# A minibinder against an alphaproteobacterial dehydratase

The target is a dehydratase from Alphaproteobacteria, or possibly one domain of it. Its binding site combines a largely hydrophobic stretch of strand and loop with a helical edge rich in charged side chains.

Target sequence: MSDLLHYEDFPEGLVIPLGTHHLPKEEVIAYAEEWDPQPFHVDEDEAERSVLGGLAASGWQSCAILIRLSVEGYANRSAAMASNAMEECRWLRPVFAGETLTGRATVLSRRISAKRPEMGILKMKFELLNTQGELKCDVIGVQFMKVRHP

Starting minibinder, 93 residues: MPKKKSKEEVAKIAEEAAEEYLGGAPEMSEEERFKAVDKMGKKMAEKVPDYSDLENKFLVRALKNFAKRNPDATAEDIAKIYMYYYSAMRDAR

Folding the sequences together gives this model.
């Protein structure tokens, strides 16, 4: 049996590489057509004329990529539980069609729930970067994680 | 002695380790590639002891996930991806 990670395996200050995602134009357009159909997310000519200067992904697509990378990077190998909050989300630089992105998570703080002593609470920063290390967006969120030895 | 190697030095070590274990990567089965990534990860942890055992395990997992999604990845591709992860972790500190 694979050994799941638990609260105790996520010390404060831990930095986790989450993986990479190549973002083709077709993926950008498909997401935006369904969920955020602003002209500069769906139409290359409009995007080039925009202040962005090129076809950019919806900021919400950046969050979706970051969640997928988090699931693949640690959550599916852990006793992860639900989450109750996203405390902060910043879109700092545009993500353009064709970019390769990498994710990074950092455990900012942690505690055990007073009401539910088997439940760990991790405050985490999730960051989406290009291959040059430039930060595209970040999210501060809460990850509930079972305690192995309550 | 306690100073970390430069990113350039780490990149060369990663390239050598990837070639050693993953030089046949596109022709290897998924299981063979996973075992080779494990061996590369152990070599990198020995030669570049910058991260804890837990951090190294996460790094190796990220490499395996990449290799699974990119069956045509070469040893060179794997080394480059290692450096993206290594650098992202290092730059966060």
């Amino acid at each position: 049996m694979s050994d799941l990670l638990h609260y105790e395996d996520f010390p404060e200050g831990l930095v986790i590489p989450l993986g990479t995602h190549h973002l083709p134009k077709e993926e950008v357009i498909a997401y935006a057509e369904e969920w955020d159909p602003q002209p500069f997310h769906v139409d290359e000519d409009e995007a080039e004329r925009s202040v962005l200067g090129g076809l950019a992904a919806s900021g919400w697509q950046s969050c979706a990529i970051l969640i997928r990378l988090s699931v693949e990077g640690y959550a599916n190998r852990s006793a992860a539980m639900a989450s109750n909050a996203m405390e902060e989300c910043r879109w700092l630089r545009p993500v353009f069609a064709g970019e390769t992105l990498t994710g990074r998570a950092t455990v900012l703080s942690r505690r055990i729930s007073a009401k539910r002593p088997e439940m760990g609470i991790l405050k985490m920063k999730f960051e989406l970067l290009n291959t040059q290390g430039e930060l595209k967006c970040d999210v501060i969120g809460v990850q509930f994680m079972k305690v192995r030895h309550p | 002695m306690p100073k970390k190697k430069s990113k350039e030095e780490v990149a060369k070590i990663a390239e050598e380790a990837a070639e050693e274990y993953l030089g046949g990567a596109p022709e290897m089965s998924e299981e063979e590639r996973f075992k080779a990534v494990d061996k590369m990860g152990k070599k990198m942890a020995e030669k570049v002891p910058d991260y804890s055992d837990l951090e190294n395990k996460f790094l190796v997992r990220a490499l395996k996930n990449f290799a699974k999604r990119n069956p045509d990845a070469t040893a060179e591709d794997i080394a480059k991806i290692y450096m993206y992860y290594y650098s992202a972790m290092r730059d966060a500190r």

The binder meets this site with two helices. Helix 3 runs from the target's Leu14 and Pro17 to its Arg68, Glu72 and Arg77, while helix 4 lies across the target strands bearing Val15, Thr20 and Arg104.

All structures and binding changes here are computed predictions, not laboratory measurements. Each candidate is built on, and compared with, the best design so far, called the template.

## The binder's tip and the charged edge

Should the binder carry leucine in place of Arg93, its predicted affinity for the target falls. This terminal arginine has no stable partner on the target, yet with leucine the binder cannot be placed reliably. The contacts do not explain the loss, and Arg93 stays.

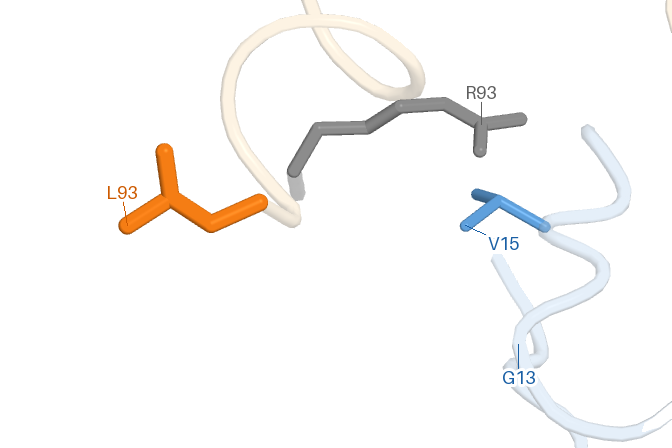
Leucine (orange) in place of the binder's Arg93 (gray), with the target's Gly13 and Val15 in blue. The close-ups each come from a single predicted structure, whose polar contacts are dashed; the text counts only contacts that most of the models share.

The thing to know about methionine in place of Arg61 is that it strengthens the modelled interaction. On helix 3, Arg61 rests against the target's Arg77, putting positive charges side by side. Methionine keeps that packing with a neutral chain, so the gain probably comes from relieving repulsion. This candidate becomes the template.

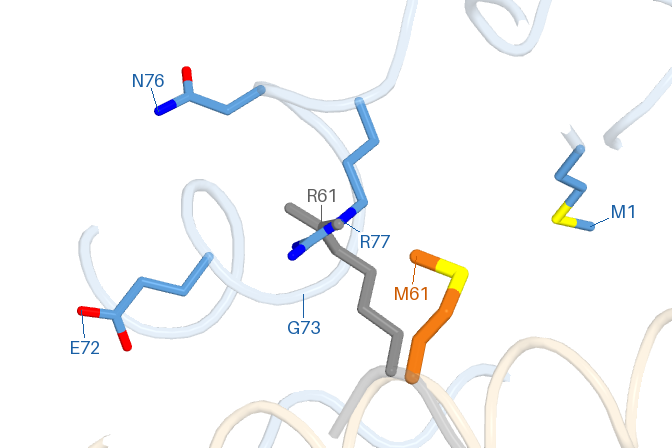
Methionine in place of Arg61, near the target's Glu72, Asn76 and Arg77.

## Along the target's strands

With threonine in place of Ala92, predicted recognition of the target is poorer. Both side chains sit on helix 4 against the target's Val15 and Arg104, and the binder's Leu54 now also reaches the target's Asp9. Threonine branches close to the backbone and suits a helix less well than alanine, which may be the cost here. The template keeps alanine.

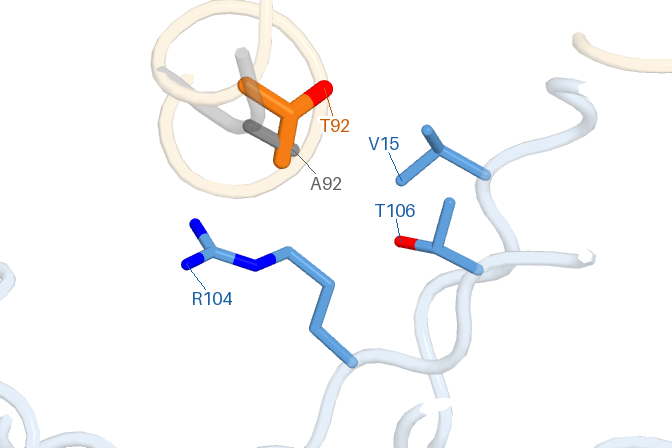
Threonine in place of Ala92, beside the target's Val15, Arg104 and Thr106.

Next the binder carries tyrosine in place of Ala92, and it falls far short of the template in predicted binding. Alanine's contacts with the target's Val15 and Arg104 give way to an uncertain docking arrangement. A spot that accommodates a methyl group may lack room for an aromatic ring.

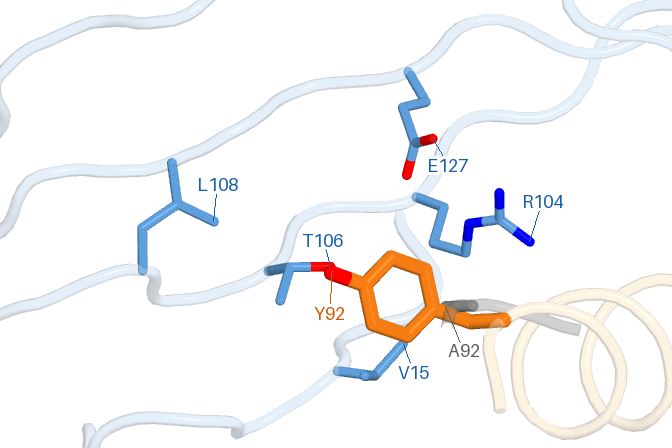
Tyrosine in place of Ala92, with the target's Val15, Arg104 and Glu127.

Should the binder carry tyrosine in place of Glu55, leucine in place of Arg69 and tryptophan in place of Ala92, its expected affinity drops sharply. In the template, Glu55 grazes the target's Leu14 and Val15, and Arg69 forms a salt bridge with the target's Glu72. The candidate yields no trustworthy complex. Leucine cannot form that bridge and tryptophan again brings bulk to position 92, but the blame cannot be divided.

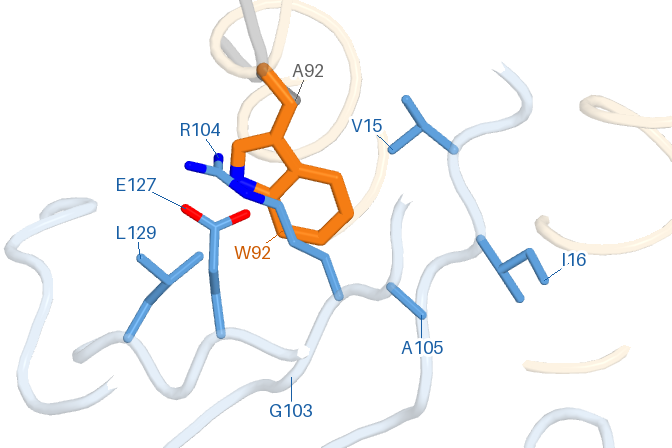
Tryptophan in place of Ala92, overlaid on the template's pose near the target's Val15, Arg104 and Leu129.

Glycine in place of Ala88 weakens the predicted interaction. The backbone at this helix 4 position hydrogen bonds to the target's Arg104 with either residue, so a lost bond is not the cause. Glycine's flexibility may instead destabilize the helix that presents it. Ala88 is retained.

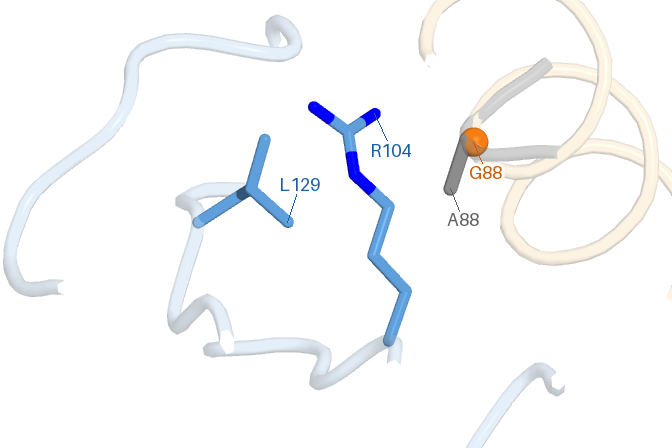
Glycine in place of Ala88, near the target's Arg104 and Leu129.

In the candidate with only tyrosine in place of Glu55, computed recognition is much poorer. Glutamate merely brushes the target's Leu14 and Val15 from helix 3, yet with tyrosine the binding mode becomes unclear. The ring may be hard to accommodate, and it evidently does harm without the replacements that accompanied it earlier.

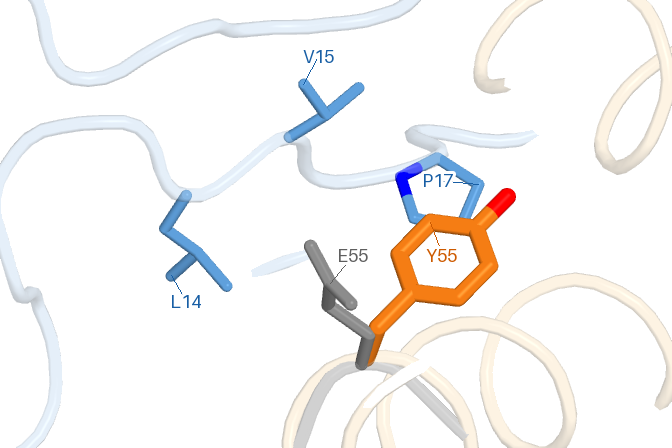
Tyrosine in place of Glu55, beside the target's Leu14, Val15 and Pro17.

A binder carrying isoleucine in place of Lys57, asparagine in place of Tyr84 and arginine in place of Tyr85 greatly underperforms the template in modelled binding. Lys57 has no lasting target contact, whereas Tyr84 leans on the target's Thr131 and Tyr85 covers its Pro17, Gly19 and Thr20. No dependable pose emerges. Trading both helix 4 rings for more polar groups plausibly spoils their packing, though no replacement is tested alone.

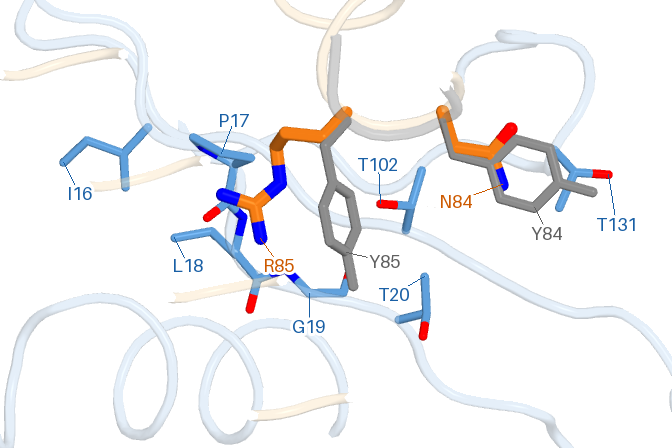
Arginine in place of Tyr85 and asparagine in place of Tyr84, overlaid on the template's pose by the target's Pro17, Thr20 and Thr131.

Should the binder carry leucine in place of Tyr85, its predicted affinity rises greatly. Leucine covers the same target residues, Pro17, Gly19 and Thr20, with a smaller, wholly nonpolar side chain. Helix 3 contacts shift too: relative to the template, Phe58 gains the target's Pro17 and Tyr74 but loses Leu14, Leu59 gains Pro17, and Leu54 loses Pro11. Leucine may let both helices settle better around the target's Pro17. This candidate, with Met61 and Leu85, becomes the template.

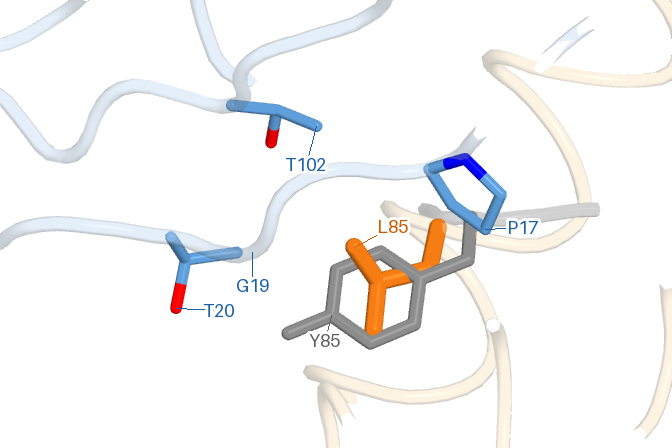
Leucine in place of Tyr85, against the target's Pro17, Gly19 and Thr20.

## Polar positions on helix 3 and their neighbors on helix 4

The thing to know about threonine in place of Arg69 is that it weakens the computed interaction. The binder's arginine lies near the target's like-charged Arg68 but pairs with its Glu72, while the short threonine holds on to neither. The salt bridge seems worth more than the repulsion costs, and Arg69 stays.

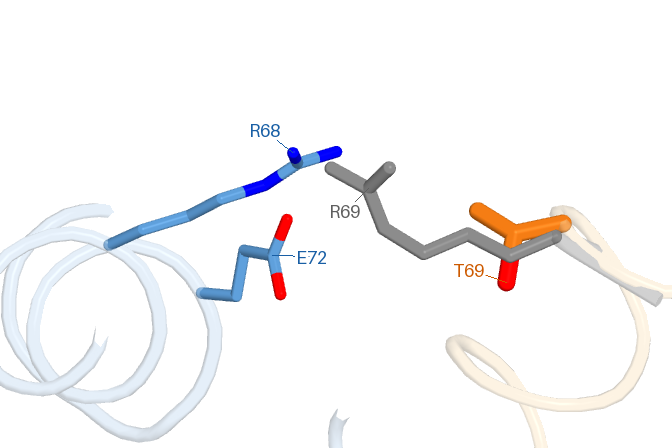
Threonine in place of Arg69, with the target's Arg68 and Glu72.

With isoleucine in place of Glu55, recognition is predicted to be poorer. Isoleucine rests against the target's Leu14, where glutamate only skims Leu14 and Val15. An added hydrophobic contact is therefore no guarantee of improvement, and the contacts leave this loss unexplained.

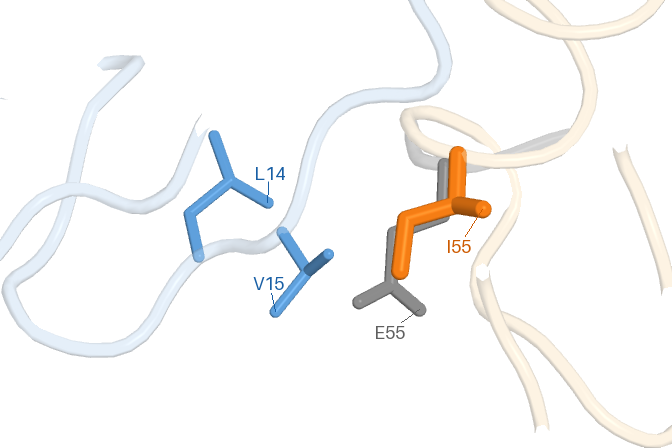
Isoleucine in place of Glu55, beside the target's Leu14 and Val15.

Here the binder carries asparagine in place of Arg69, phenylalanine in place of Ile81 and tyrosine in place of Leu85, and it trails the template badly in predicted binding. The bridge to the target's Glu72 disappears, while Phe81 meets the target's Thr20 as isoleucine does. Tyr85 keeps its position's packing and adds a hydrogen bond to Thr20, but the binder's Leu59 leaves the target's Pro17. The earlier comparison of tyrosine with leucine suggests that this reversal could account for much of the drop.

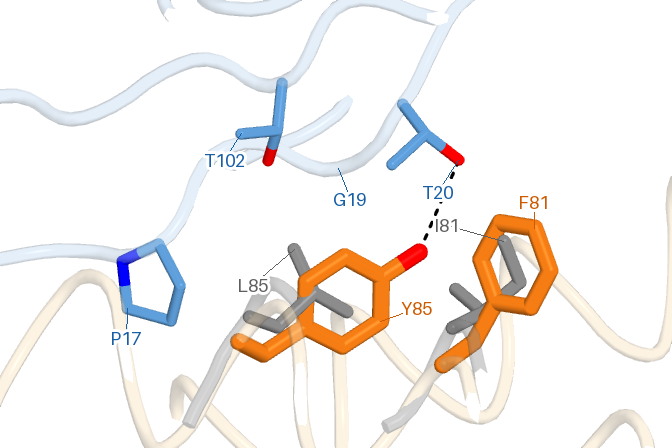
Tyrosine in place of Leu85 and phenylalanine in place of Ile81, near the target's Pro17, Gly19 and Thr20.

Should the binder carry glycine in place of Glu55, threonine in place of Asn65 and asparagine in place of Asp91, its modelled affinity falls steeply. Asn65 hydrogen bonds to the backbone of the target's Glu72, whereas Thr65 bonds to its Arg77. Gly55 only grazes the target's Pro17, position 91 stays at the fringe of its Arg104, and the binder's Leu85 loses Thr20. Either the redirected bond or a more flexible helix 3 could contribute, and none of these replacements is kept.

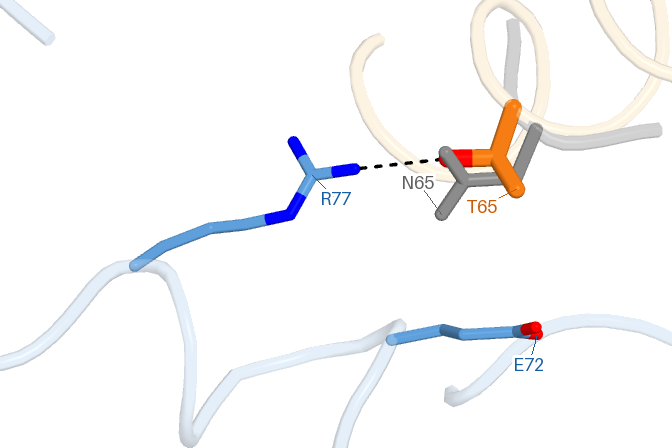
Threonine in place of Asn65, with the target's Glu72 and Arg77.

## Around the target's Val15 and Pro17

Taken together, valine in place of Met61, isoleucine in place of Met89 and threonine in place of Ala92 strengthen the predicted interaction. Val61 still offers the target's Arg77 an uncharged surface. Ile89 keeps methionine's contact with the target's Pro17 but gives up Val15, and Thr92 still meets Val15 and Arg104. The binder's Leu54 and Phe58 regain the target's Pro11 and Leu14, respectively. Since Thr92 alone is unfavorable in an earlier template, its companions may outweigh or remove its cost. All three pass into the new template.

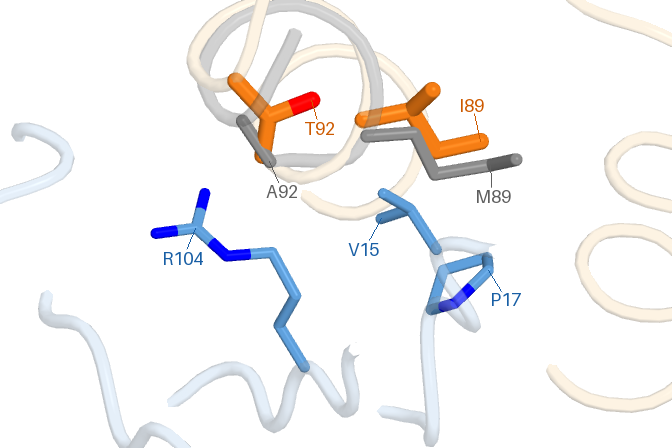
Threonine in place of Ala92 and isoleucine in place of Met89, by the target's Val15, Pro17 and Arg104.

In the candidate with aspartate in place of Glu55, expected recognition is far poorer. Glutamate now lightly touches the target's Leu14, Val15 and Pro17, and aspartate falls short of Pro17. The binder's Leu54 also loses the target's Pro11, and Tyr84 loses Thr20. Because the charge is unchanged, glutamate's length or its greater preference for helices may be what matters.

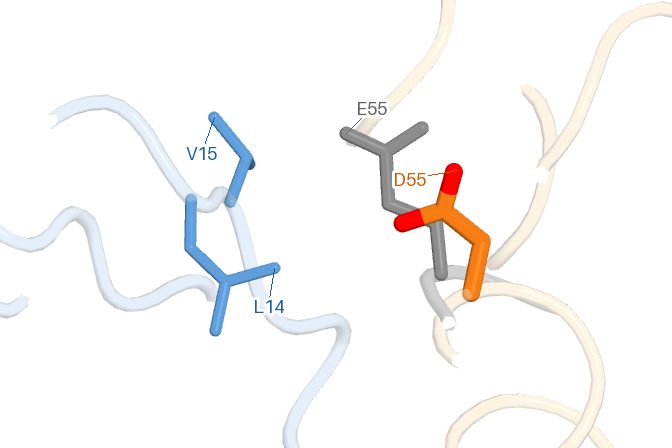
Aspartate in place of Glu55, near the target's Leu14 and Val15.

Carrying leucine in place of Ala62, the binder lags far behind the template in computed binding. This helix 3 alanine sits just within reach of the target's Pro17, Leu18 and Gly19, and with leucine no convincing complex forms in the model. Sparse contact here probably marks a narrow gap, too tight for a larger side chain.

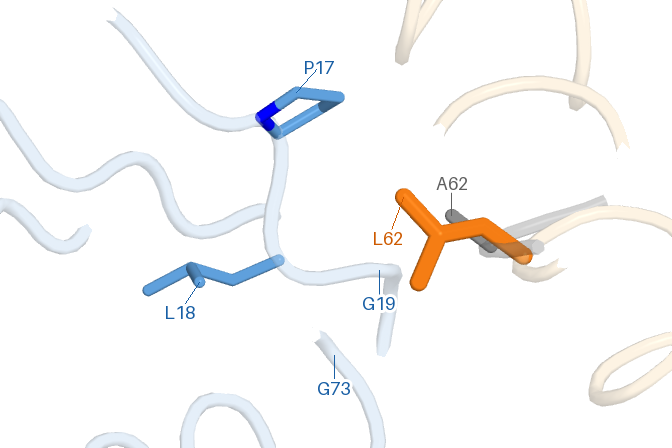
Leucine in place of Ala62, with the target's Pro17, Leu18, Gly19 and Gly73.

Should the binder carry arginine in place of Glu55, its predicted affinity declines. Arginine lies along the target's Leu14 and hydrogen bonds to the backbone of Val15, a residue the binder's Ile89 now also reaches. However, the binder's Leu54, Phe58 and Tyr84 lose the target's Pro11, Leu14 and Thr20, respectively. The local gains appear to cost packing elsewhere, and Glu55 remains.

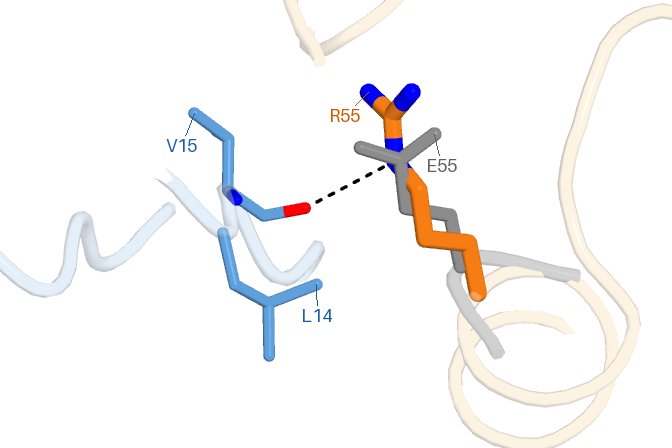
Arginine in place of Glu55, beside the target's Leu14 and Val15.

The combination of aspartate in place of Phe58, aspartate in place of Asn65 and threonine in place of Tyr84 severely weakens the modelled interaction. In the template, Phe58 nestles among the target's Leu5, Phe10, Leu14, Ile16, Pro17 and Tyr74, Asn65 bonds to the backbone of its Glu72, and Tyr84 spans its Thr20, Thr100 and Thr131. The candidate cannot be docked with confidence. A charge in a hydrophobic pocket, an acid beside Glu72 and a missing ring are all plausible causes, which this candidate cannot separate.

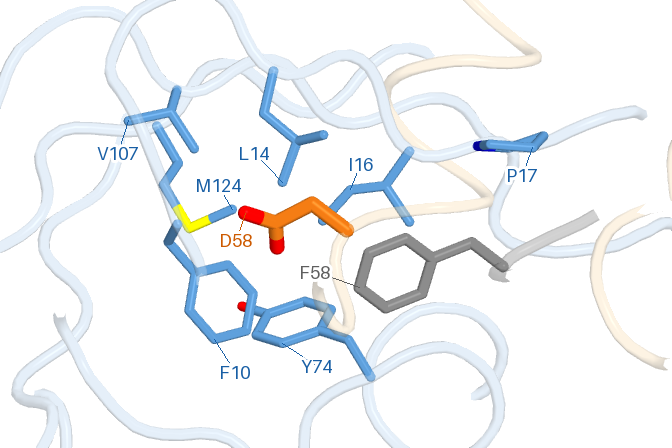
Aspartate in place of Phe58, overlaid on the template's pose among the target's Phe10, Leu14, Ile16 and Tyr74.

## The interface as a whole

The best design differs from the start by Val61, Leu85, Ile89 and Thr92. It is predicted to bind far better, with a confidently modelled interface.

Its sequence: MPKKKSKEEVAKIAEEAAEEYLGGAPEMSEEERFKAVDKMGKKMAEKVPDYSDLENKFLVVALKNFAKRNPDATAEDIAKIYMYLYSAIRDTR

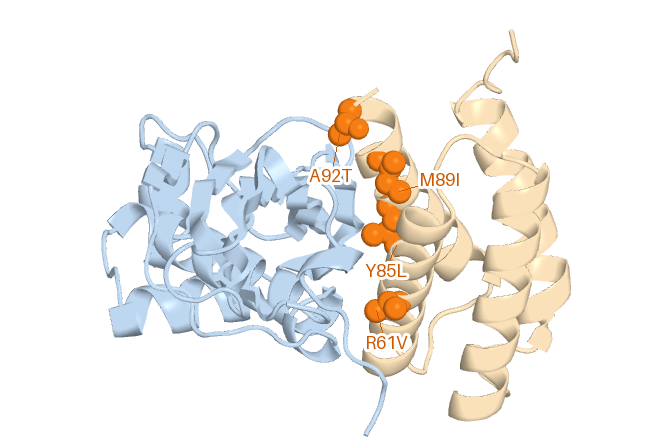
The whole final complex, with the target pale blue, the binder pale orange and side chains that differ from the start as orange spheres.

The predictions favor a hydrophobic center. The binder's Phe58 occupies the target's nonpolar pocket, flanked by Leu54, while Leu59, Leu85 and Ile89 gather around the target's Pro17. Leucine is strongly preferred to tyrosine at position 85, and the binder's Ile81 and Tyr84 extend the packing over the target's Thr20.

At the edges, they favor an uncharged, nonpolar residue at binder position 61 facing the target's Arg77, and arginine at 69 to pair with its Glu72. The best design also keeps Asn65 bonded to that glutamate's backbone. Glutamate at binder position 55 beats every alternative tried despite its faint contacts, alanine suits 62 and 88, and the terminal Arg93 is preferred to leucine.

The predictions argue against bulky side chains at binder positions 62 and 92, against glycine at 88, and against accepting a new local contact at the expense of packing across the rest of the site.